Engineer: The target is a DUF4298 domain-containing protein from Faecalibaculum, possibly just one domain of it. The binder is a nanobody.

Target: MNDRKTDTRNLDGTQFAAFSREMEHRMEQLLCMKRLLEQTKTAMDDCREPARTLYDWYFKGSWLQDRDREEKHPLKQPAGVYSEDGLYDLFQDLEDLCRSVEEAVRDFRLQMNPETGDGEKSRGIVQDGQQSQKQ

Starting binder: QVQLVESGGALVQPGGSLRLSCAASGFTISTAIIRWYRQAPGKEREWVAGMFTRLNSISYEDSVKGRFTISRDDARNTVYLQMNSLKPEDTAVYYCNVQRKRIYWGQGTQVTVSS

Predicted starting complex, target first:
Amino acid sequence: MNDRKTDTRNLDGTQFAAFSREMEHRMEQLLCMKRLLEQTKTAMDDCREPARTLYDWYFKGSWLQDRDREEKHPLKQPAGVYSEDGLYDLFQDLEDLCRSVEEAVRDFRLQMNPETGDGEKSRGIVQDGQQSQKQ
Amino acid sequence: QVQLVESGGALVQPGGSLRLSCAASGFTISTAIIRWYRQAPGKEREWVAGMFTRLNSISYEDSVKGRFTISRDDARNTVYLQMNSLKPEDTAVYYCNVQRKRIYWGQGTQVTVSS
Repeated sequence: MNDRKTDTRNLDGTQFAAFSREMEHRMEQLLCMKRLLEQTKTAMDDCREPARTLYDWYFKGSWLQDRDREEKHPLKQPAGVYSEDGLYDLFQDLEDLCRSVEEAVRDFRLQMNPETGDGEKSRGIVQDGQQSQKQ
Repeated sequence: QVQLVESGGALVQPGGSLRLSCAASGFTISTAIIRWYRQAPGKEREWVAGMFTRLNSISYEDSVKGRFTISRDDARNTVYLQMNSLKPEDTAVYYCNVQRKRIYWGQGTQVTVSS
């Protein structure tokens, strides 16, 4: 779209209909994005405890011993959790993806409200080290 | 050839301090999972502290929180465990465990806290 403002008062009936269809299409795109965001938030909420349990078992628990046990007496079932890099890669990929999504959310909000991007309160200080802020 | 060499174990009095080192050769520790374990005579090996470097995650077993600090020197490819306010119950062989694709164990270093 060029930078000339669109004044719909000057559109004829055909031009107005085409403009309206484009606005309807853009609304539909945003509704789709809204549904995906809702689904993503729900999935993240549901996975907090399972992710914590899996991480603690892997990092601070008996994963090393359990992997040795499975190697000696292989289970007759999927055992991808004992693969050499499976959990390492999963946790790394989730961290990288979460950072990418945070950036995308920030960029989208700035695009919608450029004036609110400077010094936004959602950037509240986190003084404890890494911290988790949310907004 | 991958090697892990622990050092720094000693006899110290209660309340004393020690710094354990785990020097790695043959691979780079900056992306590894690093775990310190200890094993007292007649007991099972227990997890003490860990660093999941790629996630910026450091964690400690409850009984050592505030007294032990894990750290890393990438230039020396070495991990440290600073142990302060040592108690007799900290007496154990301490092991460095490093994981990146393969799992490596050090030989252990003896820490004895005794009057």

Where does the nanobody sit?

Analyst: On a mostly helical site that includes target Y55, Y58, F59, L64 and Y88, with acidic D85 in a loop. All structures and binding outcomes here are computed, not measured. Numbering runs sequentially along each chain, without an antibody scheme.

Engineer: With the starting binder as the current lead, would F52→S/S59→N raise or lower binding?

Analyst: Lower it, the prediction says. In CDR2, binder F52 rests against target Y55, Y58, F59 and Y88, while binder S59 is peripheral. The variant has no reliable placement. Losing the ring is the likelier cause, though neither substitution is isolated.

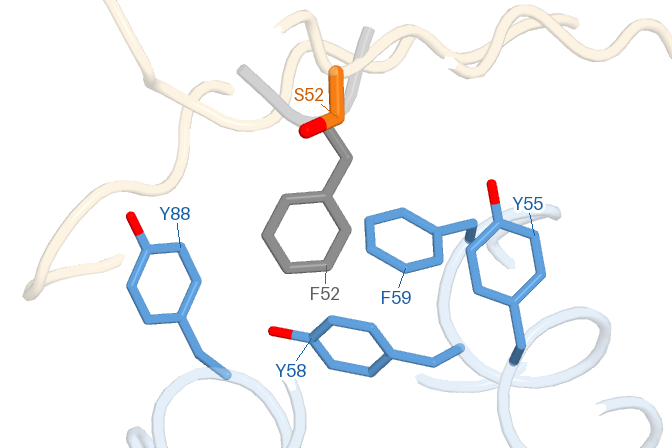
F52→S, with the old side chain gray, the new one orange, and target Y55, Y58, F59 and Y88 blue. In every panel, a dashed line is a polar contact in that particular model; the text goes by what most predictions agree on, which may be fewer bonds.

Engineer: Imagine only L55→T. How does affinity compare?

Analyst: Predicted affinity is lower. This CDR2 leucine lies against target Y55, F91 and E95, and with threonine no dependable complex emerges. A short, polar side chain probably covers that patch poorly.

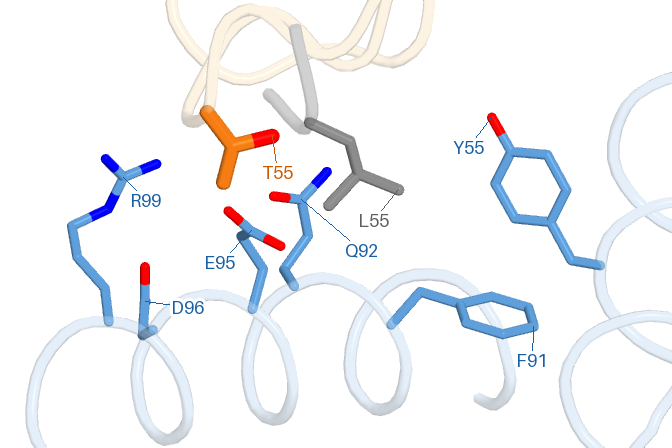
L55→T beside target Y55, F91 and E95.

Engineer: Does R100→W/K101→N lose or gain affinity?

Analyst: Neither, as modelled. In CDR3, position 100 trades a salt bridge with target D85 for a backbone hydrogen bond to target Y88, and 101 remains marginal. Binder I103 picks up target E84, so gains may offset losses. The lead stays.

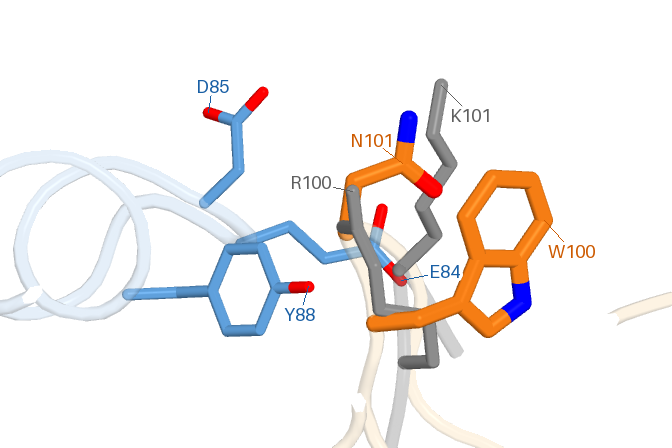
R100→W/K101→N near target E84, D85 and Y88.

Engineer: Consider I103→V. Does it raise, lower or preserve binding?

Analyst: It is predicted to preserve it, and is not adopted. The shorter CDR3 side chain keeps target L64 but lets go of W63, apparently at little cost.

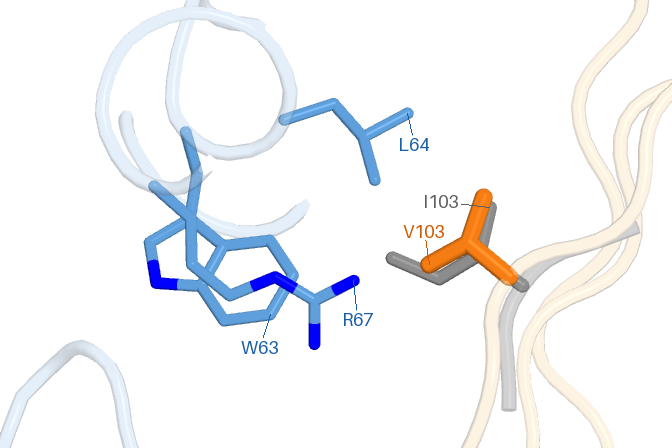
I103→V beside target W63, L64 and R67.

Engineer: Assume R54→T. Is binding predicted to drop?

Analyst: No, it is predicted to rise, and this becomes the current lead. In CDR2, threonine keeps arginine's hydrogen bond to target Q92 without its packing. The contacts alone don't explain the gain.

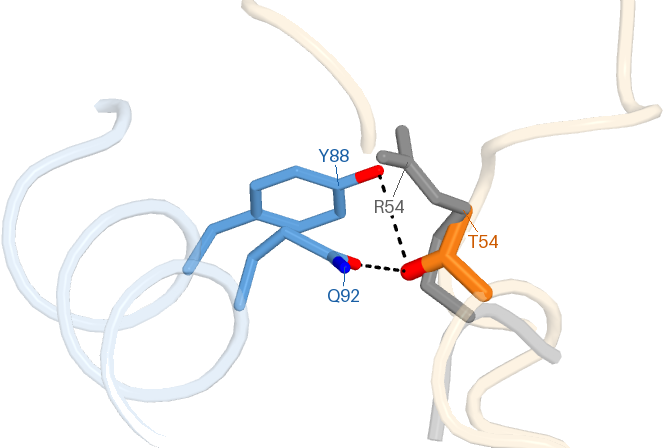
R54→T near target Y88 and Q92.

Engineer: Would L55→Y/S57→D raise or lower binding against that lead?

Analyst: Raise it greatly, by prediction, so both carry forward. Binder Y55 settles against target Y55, F91 and E95 and hydrogen-bonds to the F91 backbone. Binder D57 keeps serine's hydrogen bond to target Y55, adding contact with target F59 and a salt bridge to K60. Either substitution could contribute, and the gain comes despite binder R100 losing its salt bridge.

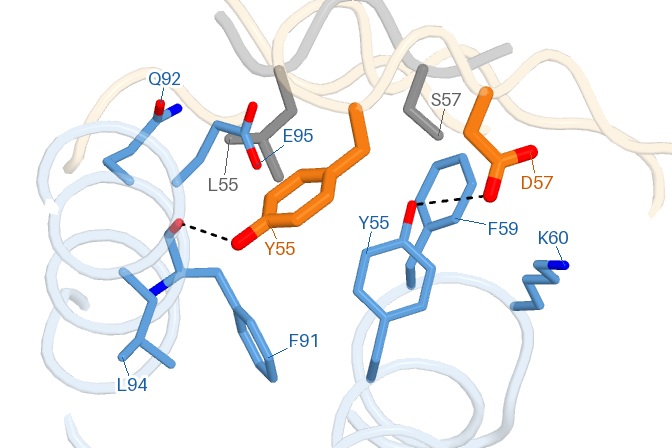
L55→Y/S57→D among target Y55, F59, K60, F91 and E95.

Engineer: Picture the lead with just I33→L. How does it compare?

Analyst: Computed affinity is comparable, and isoleucine stays. In CDR1, leucine still meets target Y58 and F59 but misses Y88. Binder S59 also loses a hydrogen bond to target K60.

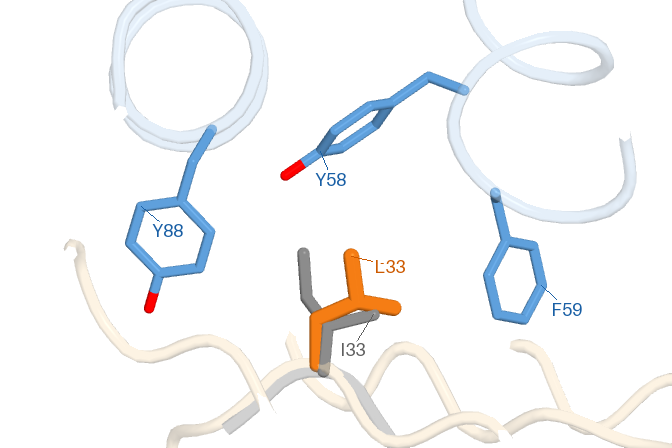
I33→L beside target Y58, F59 and Y88.

Engineer: Does R35→V/Y55→V/D57→W lose or gain affinity?

Analyst: It loses heavily in the prediction, with no trustworthy pose. Binder R35, in CDR1, hydrogen-bonds to the backbone of target Y58 and F59. Valine's side chain can replace neither those bonds nor the tyrosine's, and tryptophan removes the charge facing target K60. Any of these may matter.

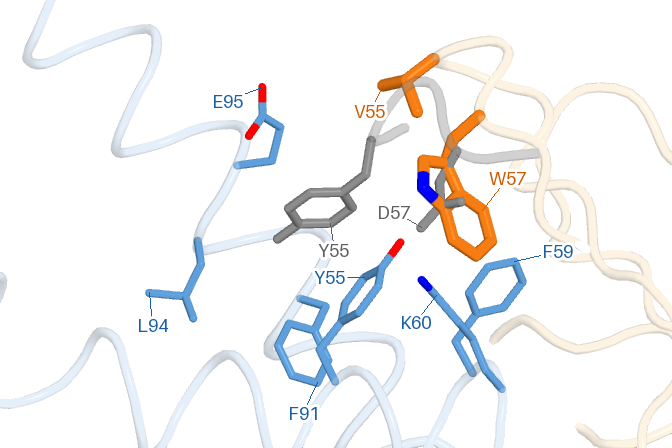
Y55→V/D57→W laid onto the earlier design's pose, near target Y55, F59, K60 and F91.

Engineer: Consider F52→W/R100→G/K101→R. Is binding raised, lowered or preserved?

Analyst: Raised, as modelled, making this the current lead. Binder W52 keeps phenylalanine's contacts with target Y55, F59 and F91, adding Y58 and a hydrogen bond to Q92. Binder R101, like lysine, bridges to target D85 and D89, and now also presses against D85. Binder R100 has little contact left to lose, and binder R102 gains a salt bridge to target E84. No single substitution can take the credit.

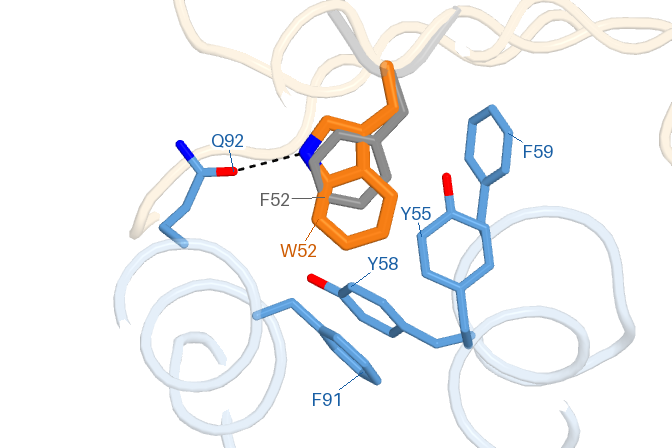
F52→W among target Y55, Y58, F59, F91 and Q92.

Engineer: Suppose T54→I/D57→N/R101→F goes in. Does predicted binding drop?

Analyst: Yes, sharply. Binder I54 loses the hydrogen bond to target Q92, and binder F101 forfeits the salt bridges to target D85 and D89. Binder N57 still bonds to target Y55. The lost polar pairings plausibly account for the drop.

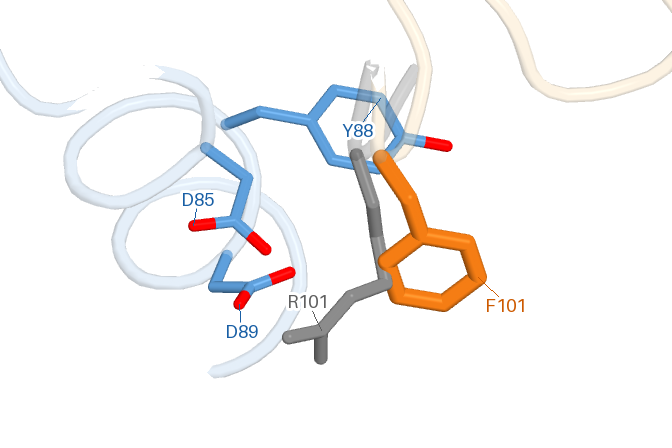
R101→F beside target D85, Y88 and D89.

Engineer: Would G50→R/I103→D be expected to raise or lower binding?

Analyst: A large fall is expected, and the placement becomes uncertain. Binder I103 lies against target W63, L64, R67 and E84, where aspartate would bring charge to hydrophobic groups and another acid. Binder G50, in CDR2, only grazes target F59, and arginine may not fit there.

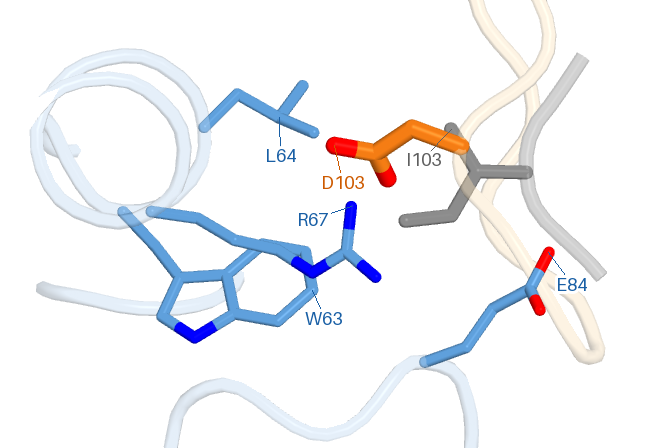
I103→D laid onto the earlier design's pose, near target W63, L64, R67 and E84.

Engineer: Imagine R102→H alone. How does affinity compare?

Analyst: Roughly unchanged in the prediction, so arginine stays. Histidine replaces the CDR3 salt bridge to target E84 with a hydrogen bond, which seems sufficient even though binder Q99 loses its bond to target Y58.

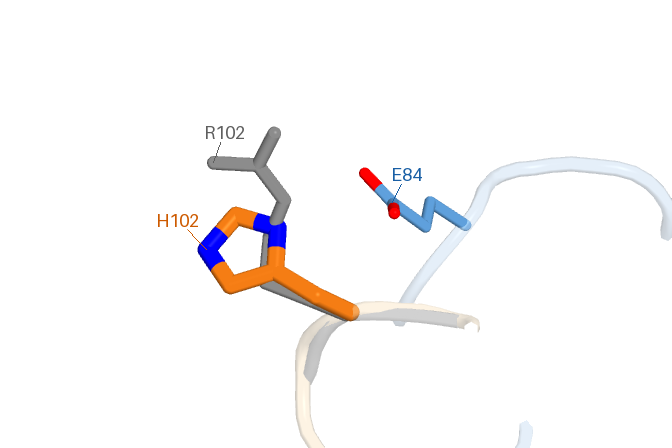
R102→H beside target E84.

Engineer: Does W52→R/Y55→E gain or lose affinity?

Analyst: It loses a great deal of predicted affinity, and no convincing complex forms. The two binder rings together cover target Y55, Y58, F59 and F91. Charged replacements probably suit that aromatic surface poorly.

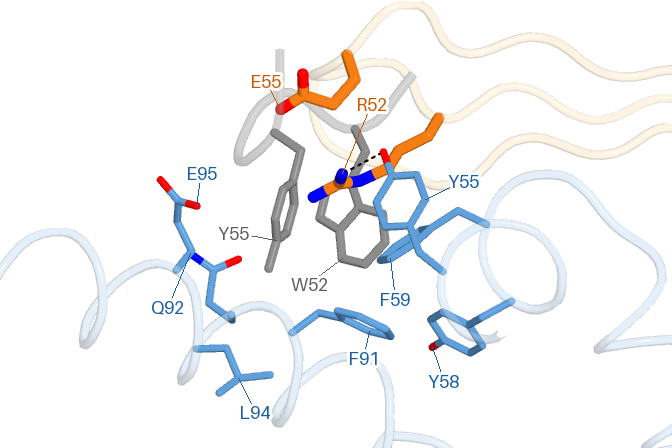
W52→R/Y55→E among target Y55, Y58, F59 and F91.

Engineer: Take I34→R/R35→A/N97→G. Does it raise, lower or preserve binding?

Analyst: It lowers predicted binding steeply, leaving the pose unresolved. Binder I34 and N97 hardly reach the target, whereas binder R35 holds its backbone and leans on target L64. Both designs that remove R35 fare badly, but neither isolates it, and arginine at 34 might also disturb the nanobody's fold.

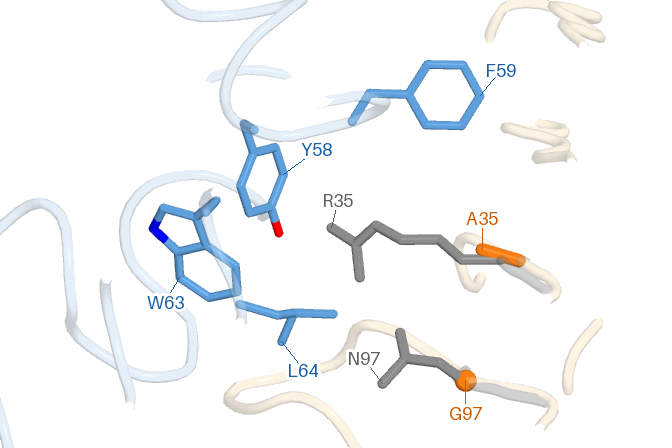
R35→A/N97→G laid onto the earlier design's pose, near target Y58, F59, W63 and L64.

Engineer: Assume Y55→H/R101→S/I103→L. Is binding predicted to drop?

Analyst: Yes, a drop is predicted. Binder H55 keeps ring contacts but loses target E95 and the bond to the F91 backbone. Serine gives up the salt bridges to target D85 and D89, and leucine retains target W63 and L64 but not R67. These losses may add up.

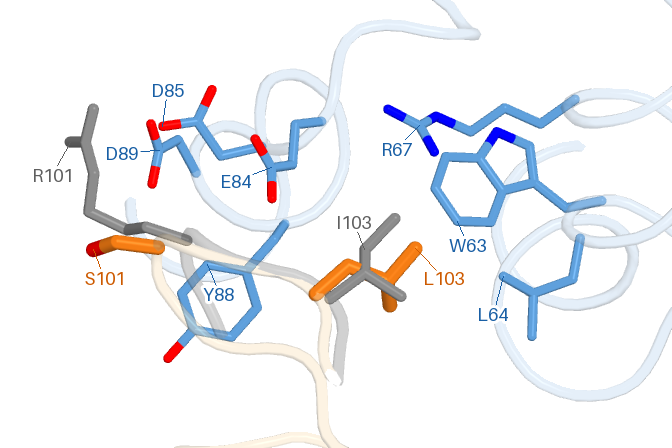
R101→S/I103→L near target W63, L64, R67, D85 and D89.

Engineer: Would Y55→L raise or lower binding?

Analyst: Lower it, as computed. Leucine still touches target Y55 and E95 but loses both packing and hydrogen bonding at F91, and binder T54 packs less too. This single reversion shows that the predictions prefer tyrosine itself, probably for its reach and hydroxyl.

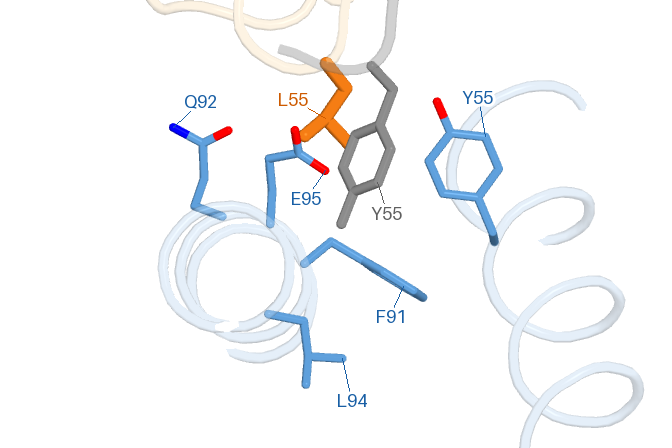
Y55→L beside target Y55, F91 and E95.

Engineer: Imagine I33→F/M51→Y/D57→L. How does it compare with the current lead?

Analyst: Modelled affinity is far lower. Binder F33 keeps target F59 but loses Y58 and Y88, binder L57 loses the hydrogen bond to target Y55, and binder Y51 makes no consistent contact. Binder W52 also slips off target Y55 and Y58, suggesting that added bulk shifts the fit.

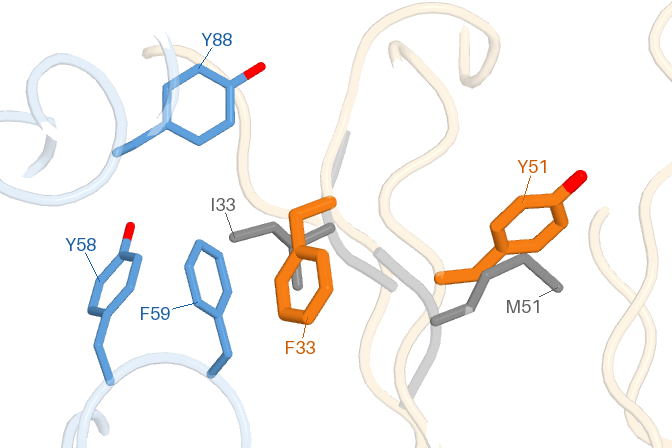
I33→F/M51→Y near target Y58, F59 and Y88.

Engineer: Which design is best overall?

Analyst: The one carrying F52→W/R54→T/L55→Y/S57→D/R100→G/K101→R. It is predicted to bind far better than the start, with a confidently modelled interface.

Final binder: QVQLVESGGALVQPGGSLRLSCAASGFTISTAIIRWYRQAPGKEREWVAGMWTTYNDISYEDSVKGRFTISRDDARNTVYLQMNSLKPEDTAVYYCNVQGRRIYWGQGTQVTVSS

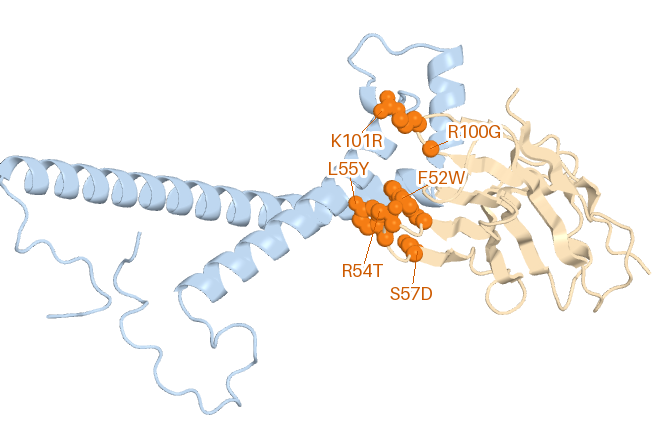
The whole final complex, with the target pale blue, the binder pale orange and side chains that differ from the start as orange spheres.

Engineer: What does this target want from a binder?

Analyst: The predictions favor CDR2 rings that also hydrogen-bond: binder W52 and Y55 over the target's aromatic patch, with the tyrosine supported by a single substitution. Beside them, they favor compact polar residues, binder T54 for target Q92 and binder D57 for target Y55.

In CDR1, they favor an aliphatic residue at 33 and R35 against the target backbone. In CDR3, they favor a positive charge at 101 facing target D85 and D89, arginine or histidine at 102 for target E84, and an aliphatic residue at 103 against target L64.

They disfavor small or charged replacements at binder 52 and 55, removing R35, an acid at 103, and bulk at 33, 50 or 57. Most of those warnings come from combined substitutions, so they are less certain for any one position.